Tuning a minibinder against a SiaC family protein

The target is a SiaC family regulatory phosphoprotein domain-containing protein from Lishizhenia sp.

Target sequence: MEPISIEGSPKTPTVKFDASEGIIEIKGRSIPENSIEFYKPLVDWLDEYQKDPLPLTKVNIQLEYFNTLLIKSVVILPL

Starting binder sequence: QNRLPEMDMNLSDKDGRIYHIRFTKEEINMKVYYYKKGKFKKREATLSRKLPPSELVDEILEFIEQ

A model of the two together, with the target as the first chain:
Amino acid sequence: MEPISIEGSPKTPTVKFDASEGIIEIKGRSIPENSIEFYKPLVDWLDEYQKDPLPLTKVNIQLEYFNTLLIKSVVILPL
Amino acid sequence: QNRLPEMDMNLSDKDGRIYHIRFTKEEINMKVYYYKKGKFKKREATLSRKLPPSELVDEILEFIEQ
Repeated sequence: MEPISIEGSPKTPTVKFDASEGIIEIKGRSIPENSIEFYKPLVDWLDEYQKDPLPLTKVNIQLEYFNTLLIKSVVILPL
Repeated sequence: QNRLPEMDMNLSDKDGRIYHIRFTKEEINMKVYYYKKGKFKKREATLSRKLPPSELVDEILEFIEQ
């Protein structure tokens, strides 16, 4: 899977999704102008990753404000 | 033994609630801190990883939404 790397801004978090290393990180403030457009590609990536994840996936999320669909997509990963 | 959490989430919302959710191999530990009528409150819950994954997801989301 292609990794996702997004540089954070005052209104959007820093994102690092790396399937080869089993790293899922989202950190920062999340008030995007269009929440669906920001989070849909992240959720789609996570939905694909969870089909064949690495044995140990490290999920580290530190968010001021959050999207419930994102939270649902990440909590399933270690399950 | 290295017992690093599988998941570590620290969230806050517009009402100033702070959530800590951690997954270990055996448990899911959840804490929320908030103020109600000027009083500091804490609520916590622990879920067993033996429960079905779909139930765990529902319980986690319900905990956050309370």

Every structure here is predicted, and every effect on binding is computed rather than measured.

Q: What's the predicted effect of the binder substitution D13W on binding?

A: Negative, and strongly so. D13, on the binder's first strand, only grazes target Y65 and F66. With tryptophan there, the binder has no reliable predicted placement. The bulky ring may be hard to accommodate, though such light contacts explain little.

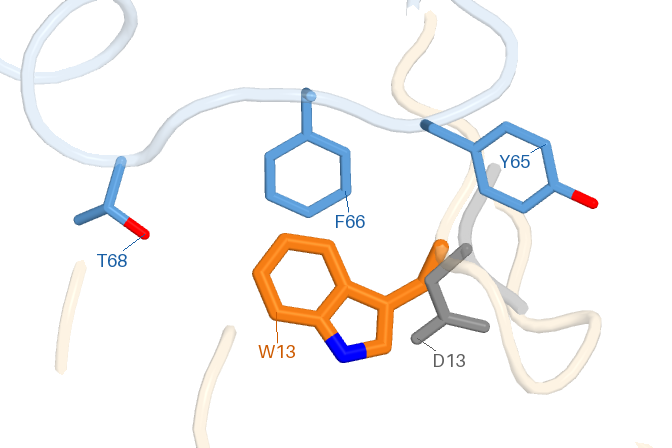
D13W beside target Y65, F66 and T68, with the old side chain gray, the new one orange and target residues blue. Here and below, any dashes link polar atoms that lie close in one sampled model; the text follows the consensus of the predictions, so the two can differ.

Q: If E6Y were made, would binding suffer?

A: Yes, it is predicted to suffer. Binder E6 makes a backbone hydrogen bond with target V59, while the tyrosine merely brushes target L79. The binder shifts, and its M7 and M9 both leave target V75. The nonpolar contacts they pick up instead apparently fail to compensate.

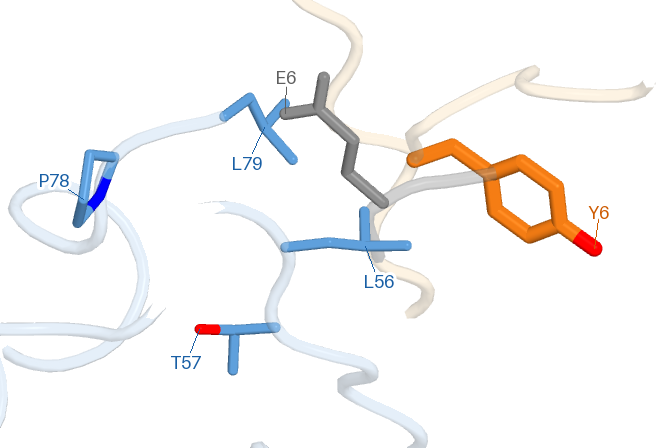
E6Y with target L56, T57, P78 and L79.

Q: Does combining D8E, L56I, V57D and I60V improve binding?

A: No, the prediction is a large regression. Binder D8 pairs with the target's backbone, and on the binder's helix, L56 touches target L79 while V57 and I60 meet target V75. The variant docks nowhere convincingly. Putting a charge at the nonpolar position 57 is a plausible cause, but it isn't tested alone.

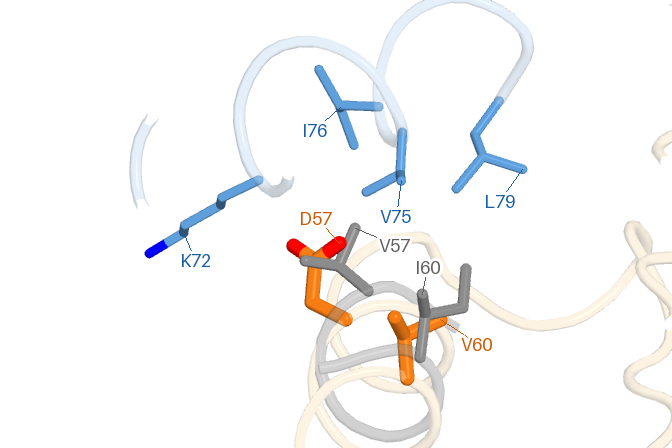
V57D and I60V with target K72, V75, I76 and L79.

Q: With E6R, D8G, S12A and L61I together, is binding stronger or weaker?

A: Much weaker, as modelled. Binder E6, D8 and S12 make backbone hydrogen bonds along the target between V59 and Y65, and binder L61 rests against target K72. No dependable complex emerges afterward. Glycine's flexibility could loosen the strand, although any of the substitutions may contribute.

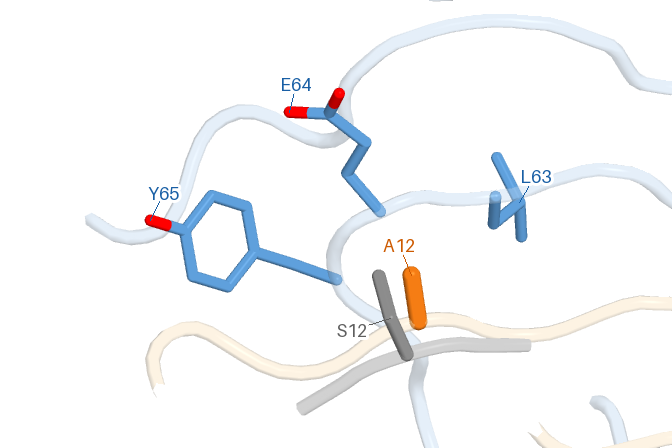
S12A with target L63, E64 and Y65.

Q: What's the effect of L4Q, F23Y, V57E and I64K on binding?

A: Sharply negative in the prediction. Binder L4 hardly reaches the target, but binder F23 and V57 both cover target V75, and binder I64 meets target F66. The variant's placement is uncertain. Each substitution adds polarity or charge, which probably suits this greasy surface poorly.

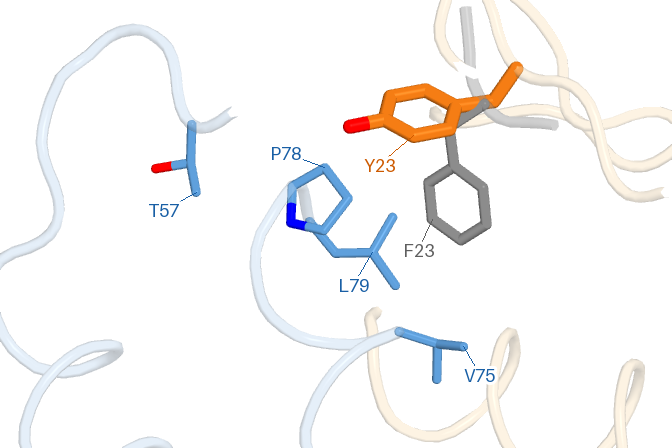
F23Y with target T57, V75, P78 and L79.

Q: Would binding suffer with M7L?

A: Yes, predicted binding suffers badly. M7 reaches from the binder's first strand to target V59, V74, V75 and P78, and the leucine variant finds no trustworthy fit. Leucine is also hydrophobic, but shorter and branched, so reach and shape seem to matter here.

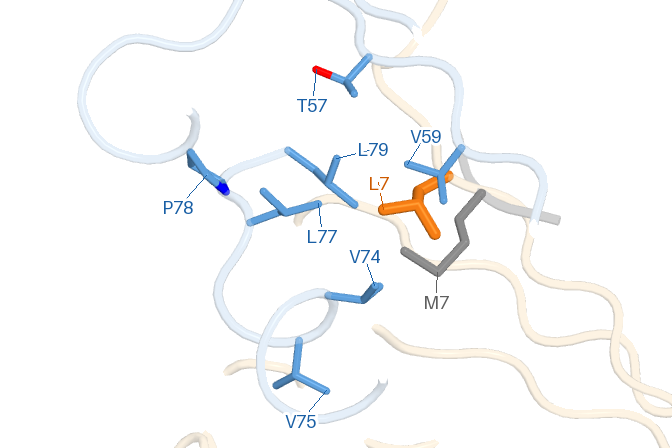
M7L among target V59, V74, V75 and P78.

Q: Is the L56Y variant an improvement?

A: No, computed binding is neither better nor worse. On the binder's helix, the tyrosine keeps leucine's contact with target L79, lies against target V75 and hydrogen bonds to its backbone. Binder R3 also gains a salt bridge with target D52. Contacts lost by binder M7, M9 and R49 may cancel these gains, and the substitution is not kept.

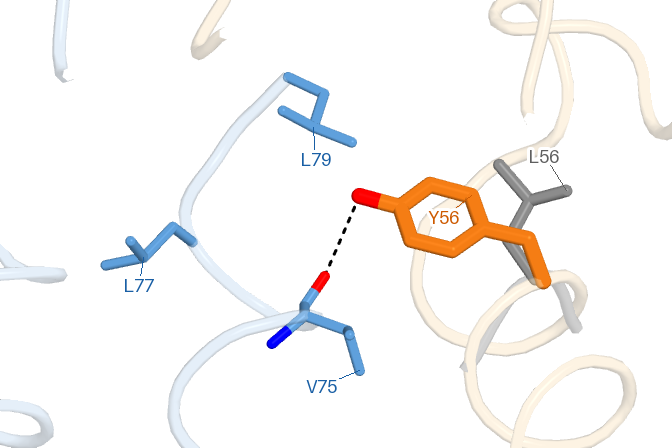
L56Y with target V75, L77 and L79.

Q: Which word fits binding with R49F: stronger or weaker?

A: Neither; it is predicted to be about equal. R49, in a binder loop, hydrogen bonds to the backbone of target P78 and leans on target L79. Phenylalanine keeps only the L79 contact, suggesting that the hydrogen bond is dispensable. The starting design remains the running best.

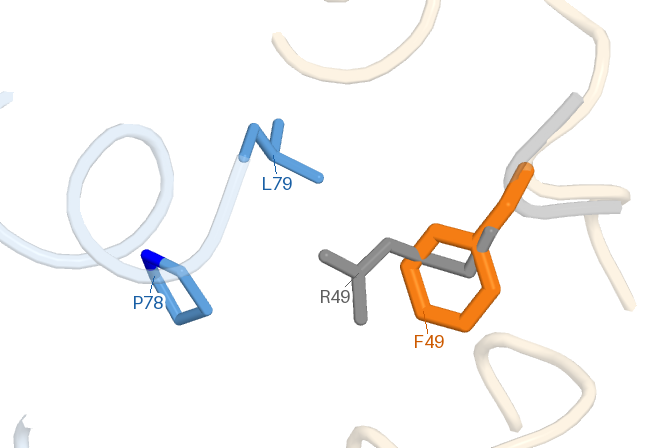
R49F with target P78 and L79.

Q: What effect does M7R have on binding?

A: Negative, by the prediction. Arginine still reaches target V59 and hydrogen bonds to the backbone of target V74, L77 and P78, but gives up much of methionine's nonpolar packing. Its long, flexible chain may explain why it costs less than leucine does.

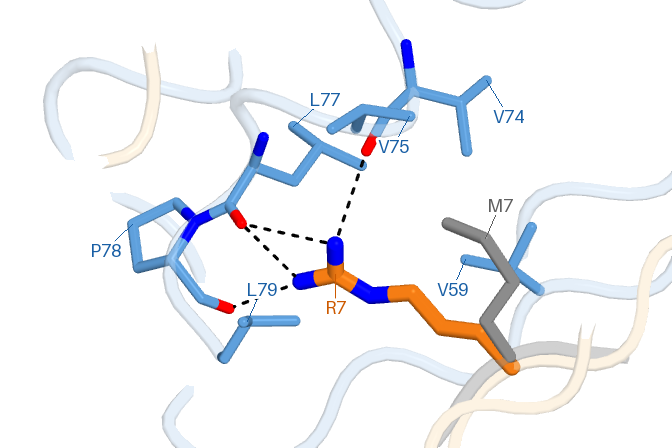
M7R with target V59, V74, L77 and P78.

Q: If L11F were made, would binding suffer?

A: Yes, a steep drop is predicted. L11, on the binder's first strand, nestles against target L63, F66 and I71. With phenylalanine, no clear binding arrangement appears. A rigid ring may not fit the space that leucine occupies in this alignment.

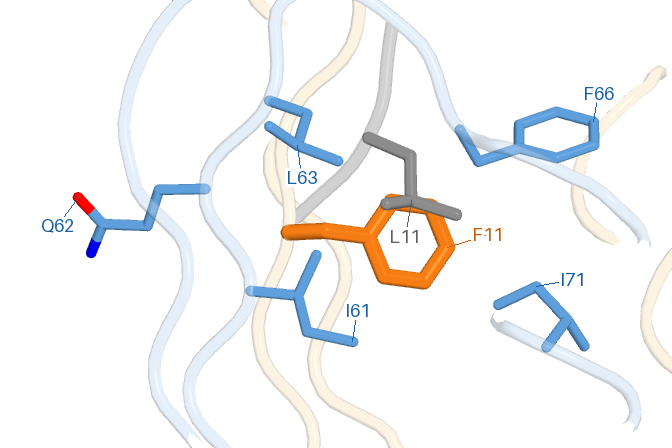
L11F with target I61, L63, F66 and I71.

Q: Do N10F, D13E, E55K and I60V add up to an improvement?

A: No, they are a major regression in modelled binding. Binder N10 pairs with the backbone of target I61 and L63, and binder I60 touches target V75, while binder D13 and E55 make little or no contact. The variant cannot be placed reliably. I60V trims a packing side chain and appears in an earlier loss too, but never alone.

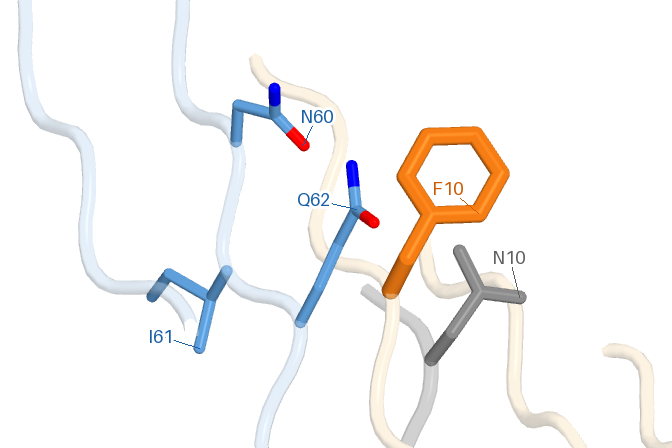
N10F with target N60, I61 and Q62.

Q: Is binding stronger or weaker with L11Y?

A: Much stronger, as predicted, and this becomes the running best. The tyrosine keeps target F66 and I71 and trades target L63 for I61. The strand pairing also slides by two residues: binder E6 now bonds to target P55 and T57, and binder D8 to target T57 and V59. Binder P5 gains target P53, and binder M7 gains target T57. Since phenylalanine fares so badly, the hydroxyl may favor this new register, though no hydrogen bond from it explains how.

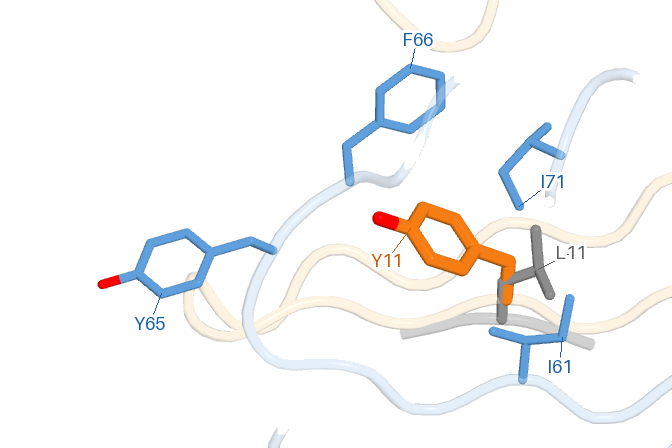
L11Y with target I61, Y65, F66 and I71.

Q: What's the effect of adding Q1Y, E6Y, M9I and L61M?

A: Heavily negative for predicted binding. In the running best, binder M9 sits among target V59, I71, V74 and V75. Binder E6 pairs with the target's backbone, binder L61 meets target K72, and binder Q1 has no lasting partner. The variant lacks a credible docked position. E6Y hurts the starting design on its own, and isoleucine may lack methionine's reach, but their effects can't be separated here.

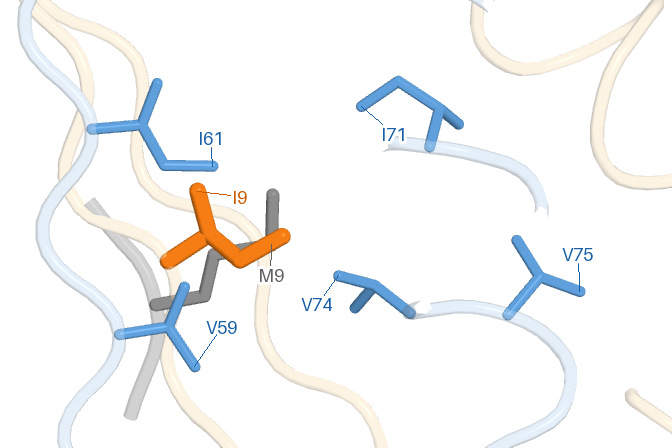
M9I with target V59, I61, I71, V74 and V75.

Q: Would binding suffer with D8E, Y11L, A45K and L56I?

A: No, predicted binding actually improves, and all four carry into the running best. Binder E8 keeps the backbone bonds to target T57 and V59, and its longer side chain reaches target L56. Binder L11 holds target I61 and F66 but loses I71. Binder I56 still touches target L79, and binder K45, like the alanine before it, makes no steady contact. Elsewhere, binder M7 regains target V75, and binder D13 and Y19 settle against target F66. No single substitution can take the credit, but the shifted register evidently survives without tyrosine.

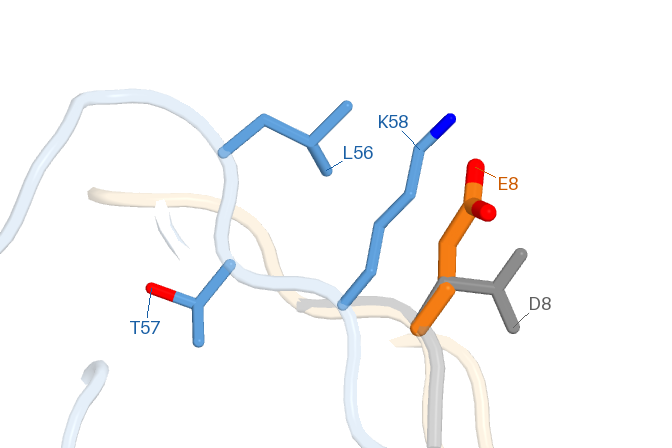
D8E with target L56, T57 and K58.

Q: Does K14G improve binding?

A: No, modelled binding stays about level, and the lysine is retained. K14, in a binder loop, lies against target E64 and Y65. Glycine loses that packing but keeps the backbone bond to target E64 and adds one to target L63. The backbone seems to matter more than the side chain here.

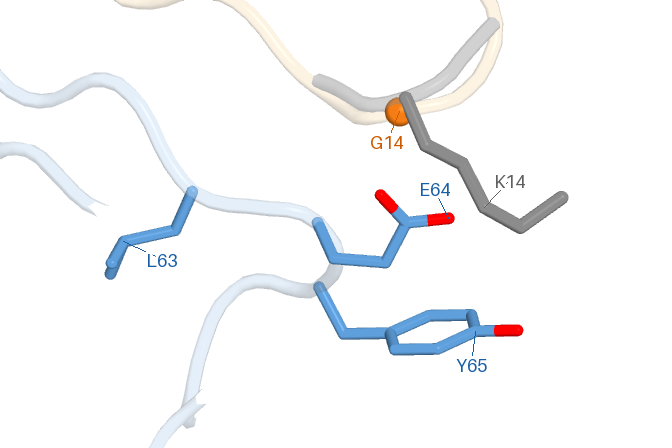
K14G with target L63, E64 and Y65.

Q: With M7I, N10G, S12L and K25D, is binding stronger or weaker?

A: Far weaker in the prediction, so none is kept. Binder I7 reaches only target V59 and V74, where methionine also covers target T57, V75, L77 and P78. The strand slips back to its original register, with binder G10 bonding to target I61 and L63, and binder L12 to target L63 and Y65. Binder position 25 has no steady contact either way. Lost packing and the slip are both plausible causes.

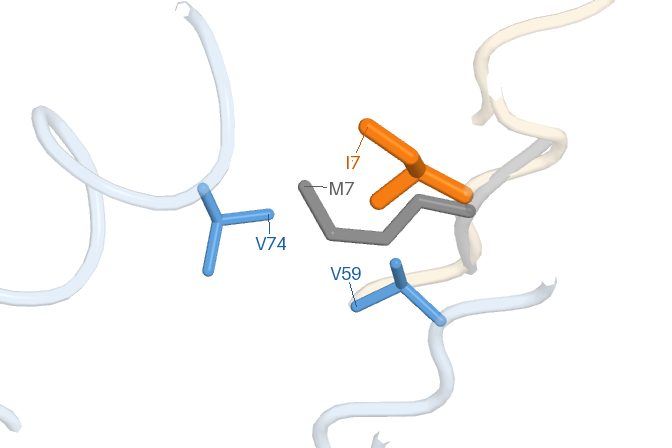
M7I with target V59 and V74.

The best design overall comes from the trial of D8E, Y11L, A45K and L56I: QNRLPEMEMNLSDKDGRIYHIRFTKEEINMKVYYYKKGKFKKREKTLSRKLPPSEIVDEILEFIEQ

It differs from the start only by D8E, A45K and L56I, because position 11 returns to leucine. Its predicted binding is far better, and its interface is modelled with confidence.

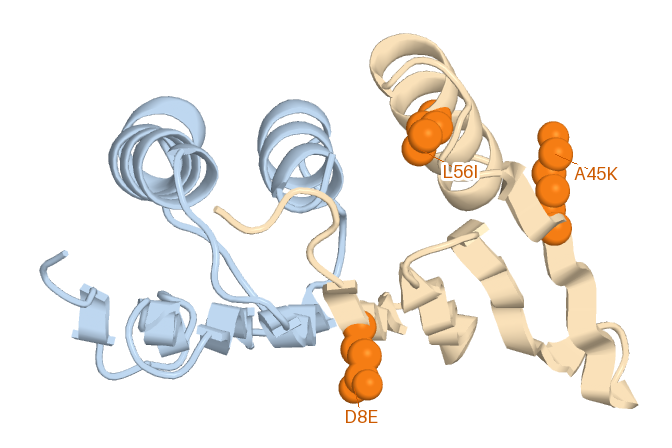
The final complex, with the target pale blue, the binder pale orange and the side chains that differ from the start as orange spheres.

The predictions favor a binder strand that pairs with the target's backbone from P55 to E64, through binder positions 6, 8, 10, 12 and 14. Along that strand, they favor a long, flexible, nonpolar side chain at binder position 7, where methionine joins binder M9 against target V59, V74 and V75. Binder position 11 covers target I61 and F66 with leucine or tyrosine, and glutamate at binder position 8 reaches target L56.

Around the strand, the best design presents mostly hydrophobic side chains. Binder F23, V57 and I60 cover target V75, binder P53 and I56 meet target L79, binder L61 meets target T68 and I71, and binder Y19 and I64 touch target F66. Binder positions 14, 49 and 56 tolerate the single substitutions tried.

The predictions disfavor M7L, M7R, L11F, E6Y and D13W. With less certainty, since these come only in combinations, they also argue against glycine within the pairing strand and against charges on the helix face at binder positions 57 and 64.